# A nanobody against an Ltp family lipoprotein

The starting design is a 117-residue nanobody (VHH) set against an Ltp family lipoprotein from the Terrabacteria group, possibly a single domain of it. Nothing here is measured: structures and binding effects are all computed.

Target: MANLPTEYKSALNKAYAYSEKMAMSKMGLYNQLTSEYGEKFSPEAAQYAIDNVKADWNSNTLIKARKYQDSMSMSPEAIRDQLTSEYGEKFTQEEADYAIQNLN

Starting design: QVQLQESGGGLVQAGGSLRLSCAASGSTFPINIMGWYRQAPGKQRELVAVIYREHINYADSVKGRFTISRDNAKNTVYLQMDSLRPEDTAVYYCNAQQFRPVYREYWGQGTQVTVSS

Folding the sequences together gives this model.
Amino acid sequence: MANLPTEYKSALNKAYAYSEKMAMSKMGLYNQLTSEYGEKFSPEAAQYAIDNVKADWNSNTLIKARKYQDSMSMSPEAIRDQLTSEYGEKFTQEEADYAIQNLN
Amino acid sequence: QVQLQESGGGLVQAGGSLRLSCAASGSTFPINIMGWYRQAPGKQRELVAVIYREHINYADSVKGRFTISRDNAKNTVYLQMDSLRPEDTAVYYCNAQQFRPVYREYWGQGTQVTVSS
């Protein structure tokens, strides 16, 4: 948008970086952007960023699932729990279903 | 914020043992995943062992000889290395992953392990 506040543009740029580089979930990304231990964007800027980032959330979920399987030998059931946990990756149940179905 | 301090490296003869320690400090939030990686000269860094809750994994090359363990009260991970071989010679790096308050990955500076024949 032409008159977007700079903070919103900055939050969106960070959203692309985190989603692409770290395969984050949408809610994990929101937390990363707003937290006082993270990027400290306003809730409004972070919400704009997660609403406008062009991320493939299913792809990110599968990338994380494969990492847990390959690096930690976790079972599909344990991976599902890690993917959807609020203390873990914070993917949606639908995204976790996709990832588990496409896991080797 | 989180600092990882490795210790316990050194020079040892083949067949010997070493115990590495890695203490995490600088955060009141739990460290979720801890592990050990190693890098020999001219090679890529490789996983040695990782621990996360009840899940433990080892590289095939160290299974049966190395044991990872963790003291959650001290935020410290250990690697007991038995039956050491010259090919275990490498810099060993501690790795930690923290999910809260935000995702972060941390690396130690490494500790040298040298196994002489």

Numbering is sequential along each chain, with no antibody scheme. The binder's CDR3, from F99 to R104, lies across target M22, M24, N31, Q32, Y37 and the Y87 loop, with F29 of CDR1 also against target Y37. Binder I33 and CDR2 cover target S71 to M74 and Q82. Each round makes replacements in the parent, the best binder so far, and is compared with it.

## Round 1

The replacements are N57->F, F99->V and P101->Y. N57 hydrogen-bonds to target S71 and S73, F99 rests on target Q82 and G88, and P101 lies against target Y37 while its backbone bonds to target N31.

When it comes to this trio, predicted binding gets far worse, and the parent stays. No reliable pose emerges. Losing asparagine's polar group, an aromatic surface or proline's rigidity could each contribute.

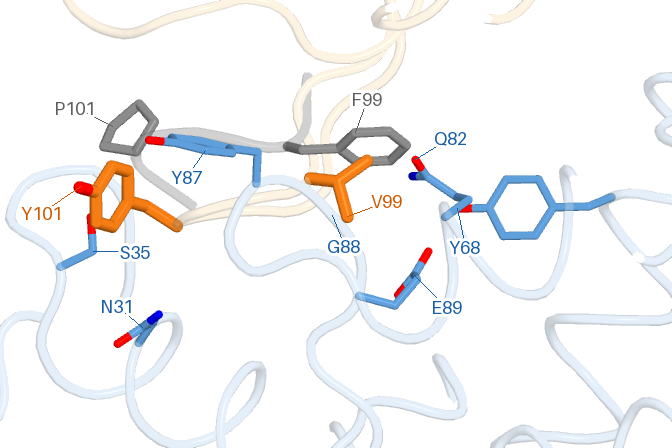
F99->V and P101->Y near target N31, Q82 and G88, with old side chains gray, new ones orange and target residues blue. Throughout, dashed lines are the polar contacts of just the one model drawn; a bond that most other predictions lack is treated as absent in the text.

## Round 2

F29->I, Y52->R and F99->I alter the rings that meet target Y37, Q82, and Q82 with G88, respectively. Y52 also hydrogen-bonds to target Q82.

Under this variant, interaction with the target is predicted to be strongly disfavoured, so it is dropped. Its placement is uncertain. Branched isoleucine may be a poor substitute for phenylalanine's flat face.

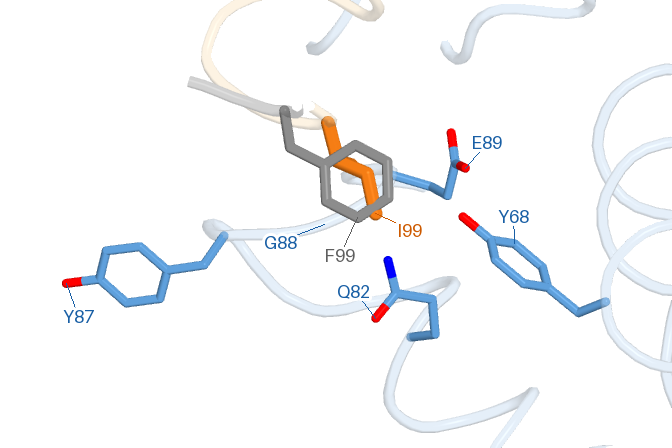
F99->I laid onto the parent's pose, near target Q82, G88 and E89.

## Round 3

This round makes E54->D, R100->G and Y103->P. E54 has no lasting contact, R100 leans on target Y87, and Y103 covers target M22 and M24 with a backbone hydrogen bond to target Q32.

What happens to predicted binding is that it falls steeply, leaving the parent in place. The model cannot settle on a pose. Proline lacks a backbone NH and glycine adds flexibility, so CDR3 may lose its shape.

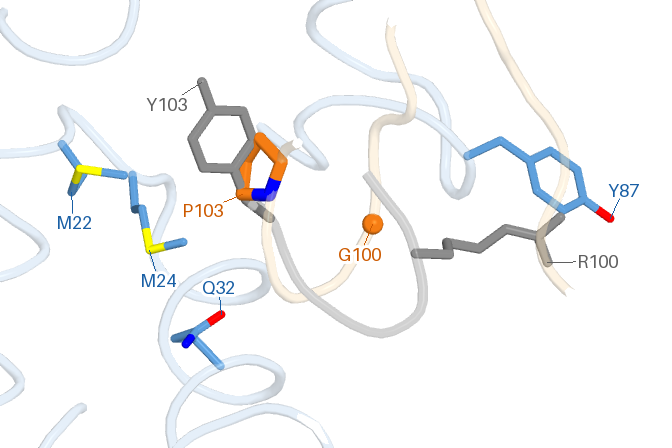
Y103->P and R100->G near target M22, M24, Q32 and Y87.

## Round 4

The set is F29->Y, V102->D and Y103->I. F29 touches target Y37, V102 nestles among target Q32, Y37 and G38, and Y103 covers target M22 and M24.

Put simply, the binder is expected to stick far less tightly, and nothing carries forward. There is no dependable pose. One plausible cost is burying aspartate's charge where valine fits.

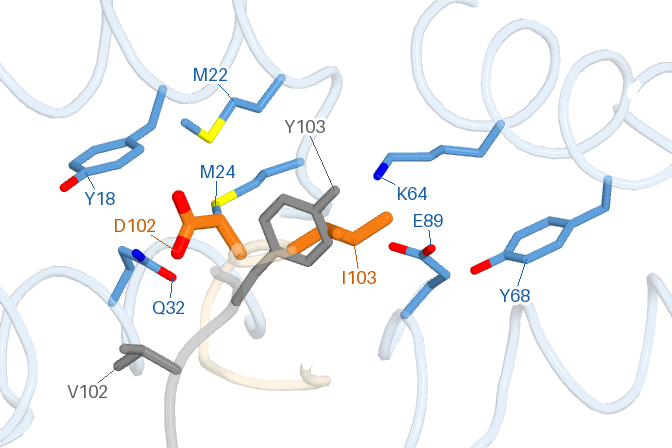
V102->D and Y103->I laid onto the parent's pose, near target M22, M24 and Q32.

## Round 5

F29->L, H55->Y and Y103->K change the residues against target Y37, M74, and M22 with M24, respectively.

The computed verdict is that they seem to hurt binding badly, and the parent stands. The binder has no trustworthy placement. Lysine's charge may suit the methionines poorly, though the other replacements could matter as much.

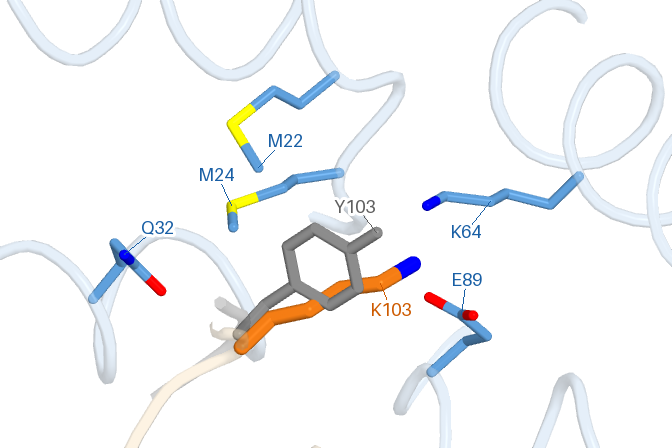
Y103->K near target M22, M24, Q32 and K64.

## Round 6

The replacements are Y52->G, H55->Q and R100->Y. The old residues contact target Q82, M74 and Y87, in that order.

With these three, predicted binding gets worse, and they are discarded. The pose is again unresolved. Glycine removes the whole side chain at 52, perhaps leaving a gap beside target Q82.

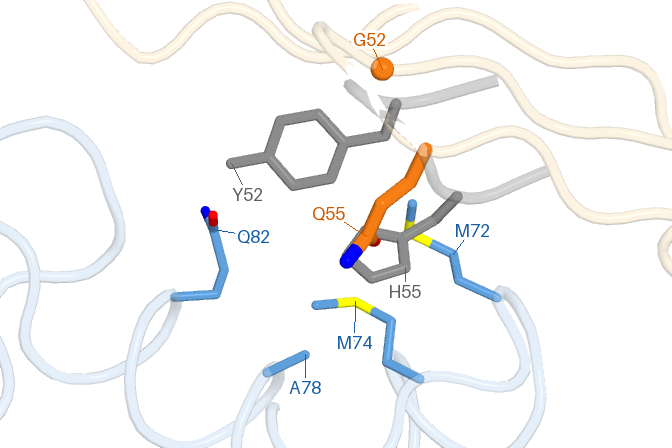
Y52->G and H55->Q near target M72, M74, A78 and Q82.

## Round 7

R100->L, P101->L and R104->V all fall in CDR3. R100 meets target Y87, P101 meets target N31 and Y37, and R104 hydrogen-bonds to the backbone of target Y37.

Under this variant, the modelled interaction is heavily disfavoured, so the parent remains. No convincing complex forms. Extra hydrophobic surface may not repay the loss of a proline that shapes the loop.

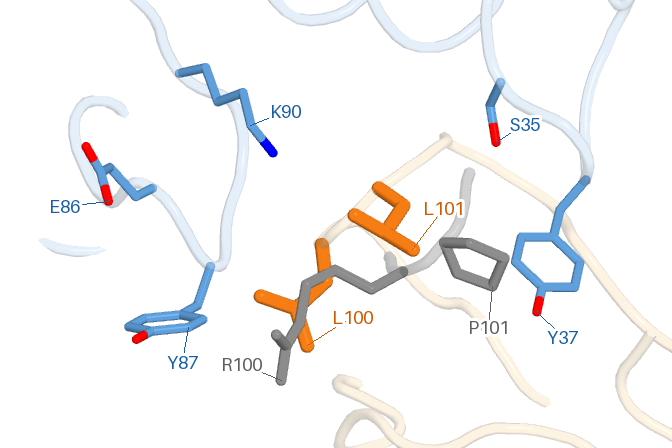
P101->L and R100->L near target S35, Y37 and Y87.

## Round 8

This round makes Y52->L, Q98->L and Y103->Q. Y52 touches and hydrogen-bonds to target Q82, Q98 has no stable contact, and Y103 sits on target M22, M24 and Q32.

Predicted binding goes up, and this variant becomes the parent. L52 fits against target M74 and Q82, Q103 keeps the tyrosine's contacts, and L98 stays clear of the target. Binder N32 now hydrogen-bonds to target Q82, binder H55 bonds to target D81, and binder N57 reaches target M74, while binder F99 leaves target Q82. Leucine may suit the methionine and let its polar neighbours settle in, but no replacement is tested alone.

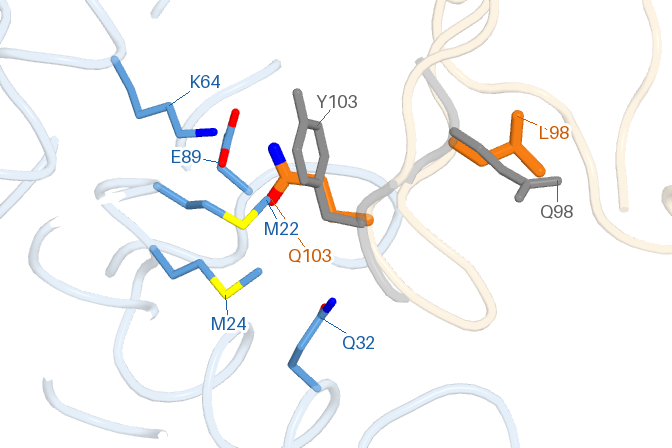
Y103->Q and Q98->L near target M22, M24 and Q32.

## Round 9

The set is N57->F, P101->V and V102->L. In the parent, N57 touches target S73 and M74, P101 holds target N31 and Y37, and V102 rests on target Q32.

Put simply, these are predicted to loosen the binder's grip greatly, and they are not kept. The pose cannot be pinned down. The P101 and V102 pair may need its exact shape, although F57 is also a suspect.

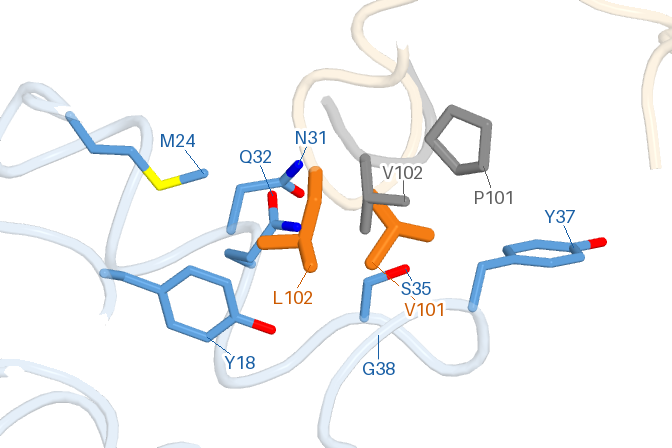
V102->L and P101->V laid onto the parent's pose, near target N31, Q32 and Y37.

## Round 10

L52->F, N57->D and P101->E alter contacts with target M74 and Q82, S73 and M74, and N31 and Y37, respectively.

In the prediction they seem to hurt binding severely, so the parent holds. No credible pose results. Both new carboxylates replace residues on uncharged surfaces, where shedding water could be costly.

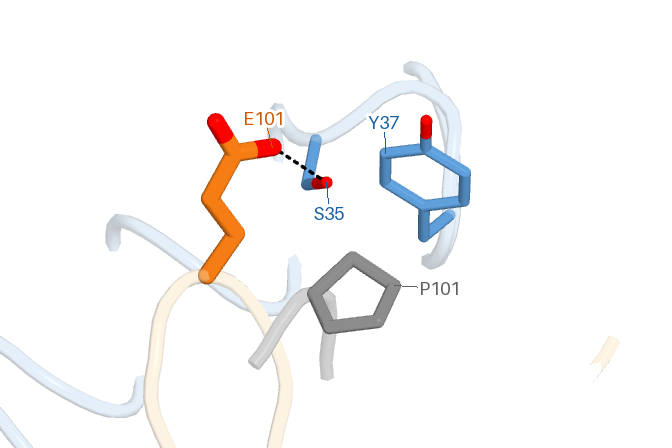
P101->E near target S35 and Y37.

## Round 11

The replacements are R53->K, P101->L and V102->I. R53 grazes target Y87, P101 meets target N31 and Y37, and V102 meets target Q32.

When it comes to this set, predicted binding gets much worse, and the parent stays. The binder's position is uncertain. Two replacements are conservative, which casts suspicion on losing the proline without proving it.

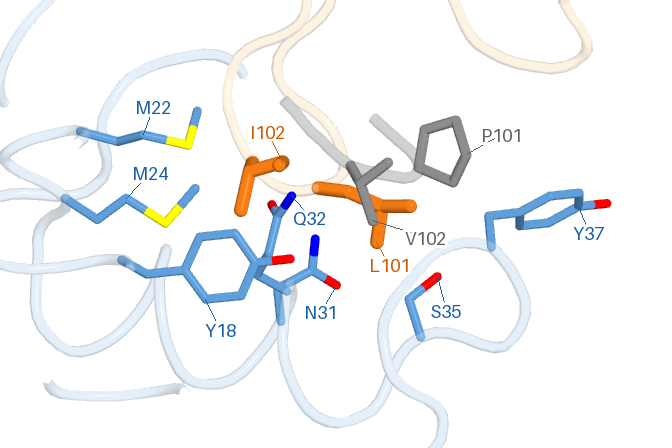
V102->I and P101->L laid onto the parent's pose, near target N31, Q32 and Y37.

## Round 12

This round makes N32->G, L52->M and R53->D. N32 hydrogen-bonds to target Q82 and the backbone of target Y87, L52 touches target M74 and Q82, and R53 brushes target Y87.

Under this variant, the interaction is predicted to be roughly unaffected, and the parent is retained. G32 and D53 make no lasting contact, while M52 spreads over target Y68, M72, M74 and Q82. Binder H55 leaves target A78 and D81 for M74, binder N57 bonds to target S71, and binder L47 leaves target M72. Methionine's broader packing may offset the lost hydrogen bonds.

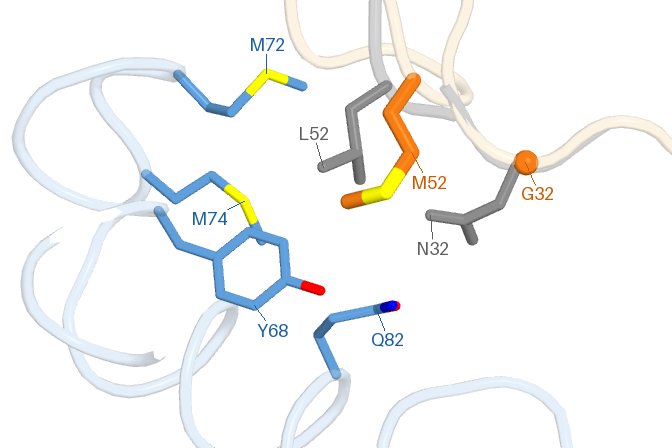
L52->M and N32->G near target Y68, M72, M74 and Q82, with the old binder laid onto the new pose.

## Round 13

The set is N32->Y, V50->T and L52->M. N32 bonds to target Q82 and Y87, V50 lies on target M72, and L52 lies on target M74 and Q82.

Predicted binding drops sharply, and the variant is set aside. Y32 only skims target Y87, T50 keeps target M72 and bonds to the backbone of target S71, and M52 touches target M72 and M74. Binder L47, H55 and N57 shift as in round 12. Since that round tolerates M52, bulk at 32 or polarity at 50 is the likelier cause.

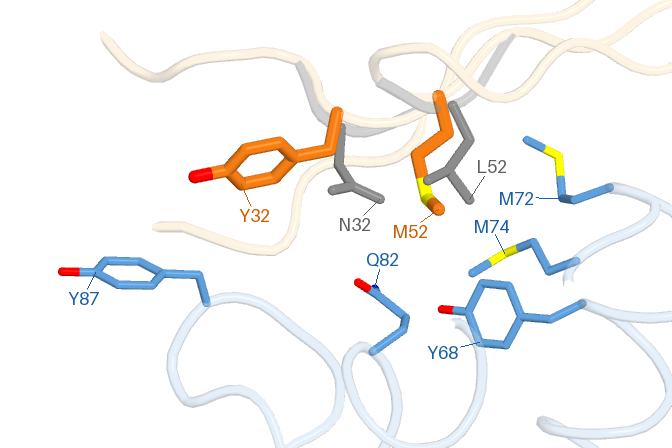
L52->M and N32->Y near target M72, M74, Q82 and Y87, with the old binder laid onto the new pose.

## Round 14

The replacements are L52->F, E54->D and H55->W. L52 contacts target M74 and Q82, E54 sits near the like-charged target D81, and H55 touches target A78 and bonds to target D81.

Put simply, the binder is expected to stick less tightly, so the parent continues. F52 adds target A78, W55 adds target E77 while keeping the histidine's contacts, and D54 has no steady partner. Binder R53 forms a salt bridge with target D81, and binder N57 bonds to the backbone of target M72 and S73. These added contacts do not explain the decline.

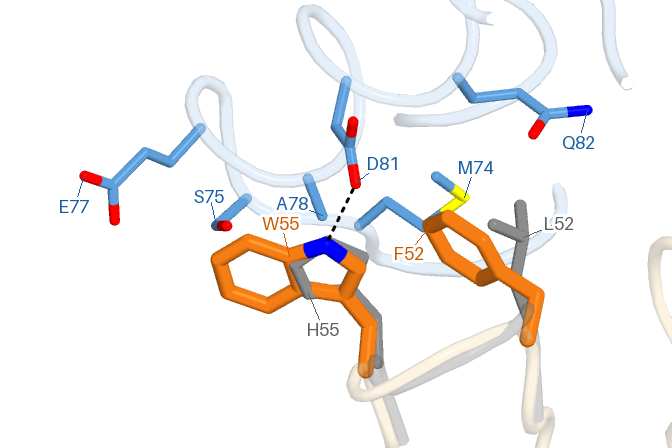
H55->W and L52->F near target M74, E77, A78, D81 and Q82.

## Round 15

This round makes E54->D, H55->R and R104->G. E54 lies close to target D81, H55 contacts target A78 and D81, and R104 only brushes target Y37.

The computed verdict is that they seem to help binding, and the variant becomes the parent. R55 keeps target A78 and forms a salt bridge with target D81, the shorter D54 no longer approaches that acid, and G104 grazes target M22. Binder R53 gains a hydrogen bond to target Q82, and binder E105 a salt bridge with target K67. Binder N57 trades packing on target S73 and M74 for a bond to the backbone of target M72, and binder Q103 leaves target M22. Better charge matching is a likely reason, though credit belongs to the set.

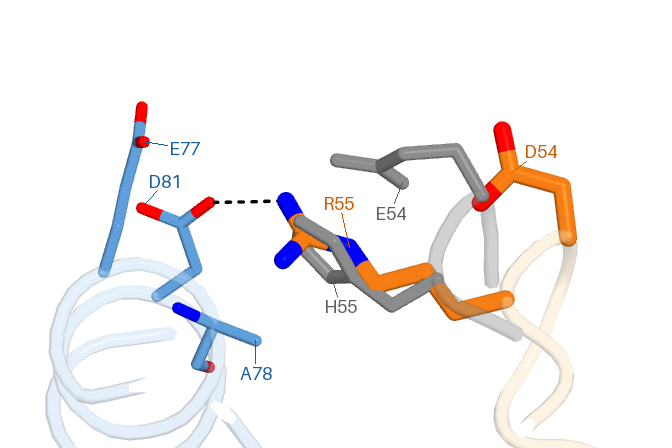
H55->R and E54->D near target E77, A78 and D81.

## Round 16

The set is R53->L, R55->V and Q97->S. R53 bonds to target Q82, R55 contacts target A78 and pairs with target D81, and Q97 lightly touches target K67 and M72.

With these, predicted binding gets far worse, and the parent stays. L53 and S97 make no stable contact, and V55 moves to target M72. Binder N57 shifts onto target S71 and M72, while binder Y37, L47 and L52 lose contacts with target S71, M72 and M74, respectively. Removing both arginines probably frees CDR2 to slip.

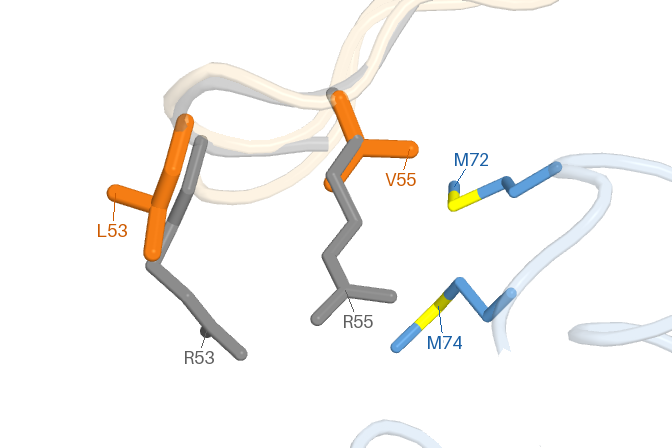
R55->V and R53->L near target M72 and M74, with the old binder laid onto the new pose.

## The best design and what the target wants

The best design comes from round 15 and carries Y52->L, E54->D, H55->R, Q98->L, Y103->Q and R104->G. It is predicted to bind far better than the start, with moderate confidence in its interface.

Final design: QVQLQESGGGLVQAGGSLRLSCAASGSTFPINIMGWYRQAPGKQRELVAVILRDRINYADSVKGRFTISRDNAKNTVYLQMDSLRPEDTAVYYCNAQLFRPVQGEYWGQGTQVTVSS

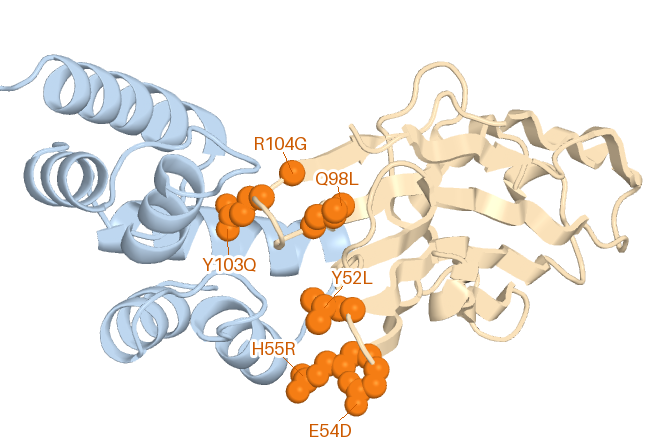
The final complex, with the target pale blue, the binder pale orange and side chains that differ from the start as orange spheres.

The predictions favour nonpolar side chains over target M72 and M74: binder I33, L47, V50 and a leucine at 52, where methionine can also be tolerated. Around that patch they favour polar partners, with binder R55 on target D81, E105 on target K67 and R53 on target Q82. Binder N32, Y37 and N57 hydrogen-bond to the target backbone.

Across the rest of the site, they favour keeping binder F29 and P101 against target Y37, F99 against target G88 and E89, and the compact V102 against target Q32. At binder position 103, glutamine can cover target M24 while preserving the backbone bond to target Q32.

The predictions argue against replacing binder F29, N57, F99, R100, P101 or V102, since every variant that does so fares worse. They also discourage phenylalanine at 52, a long acidic side chain beside target D81, and removing both arginines at 53 and 55. Because replacements always come in threes, each of these preferences is an inference from combinations.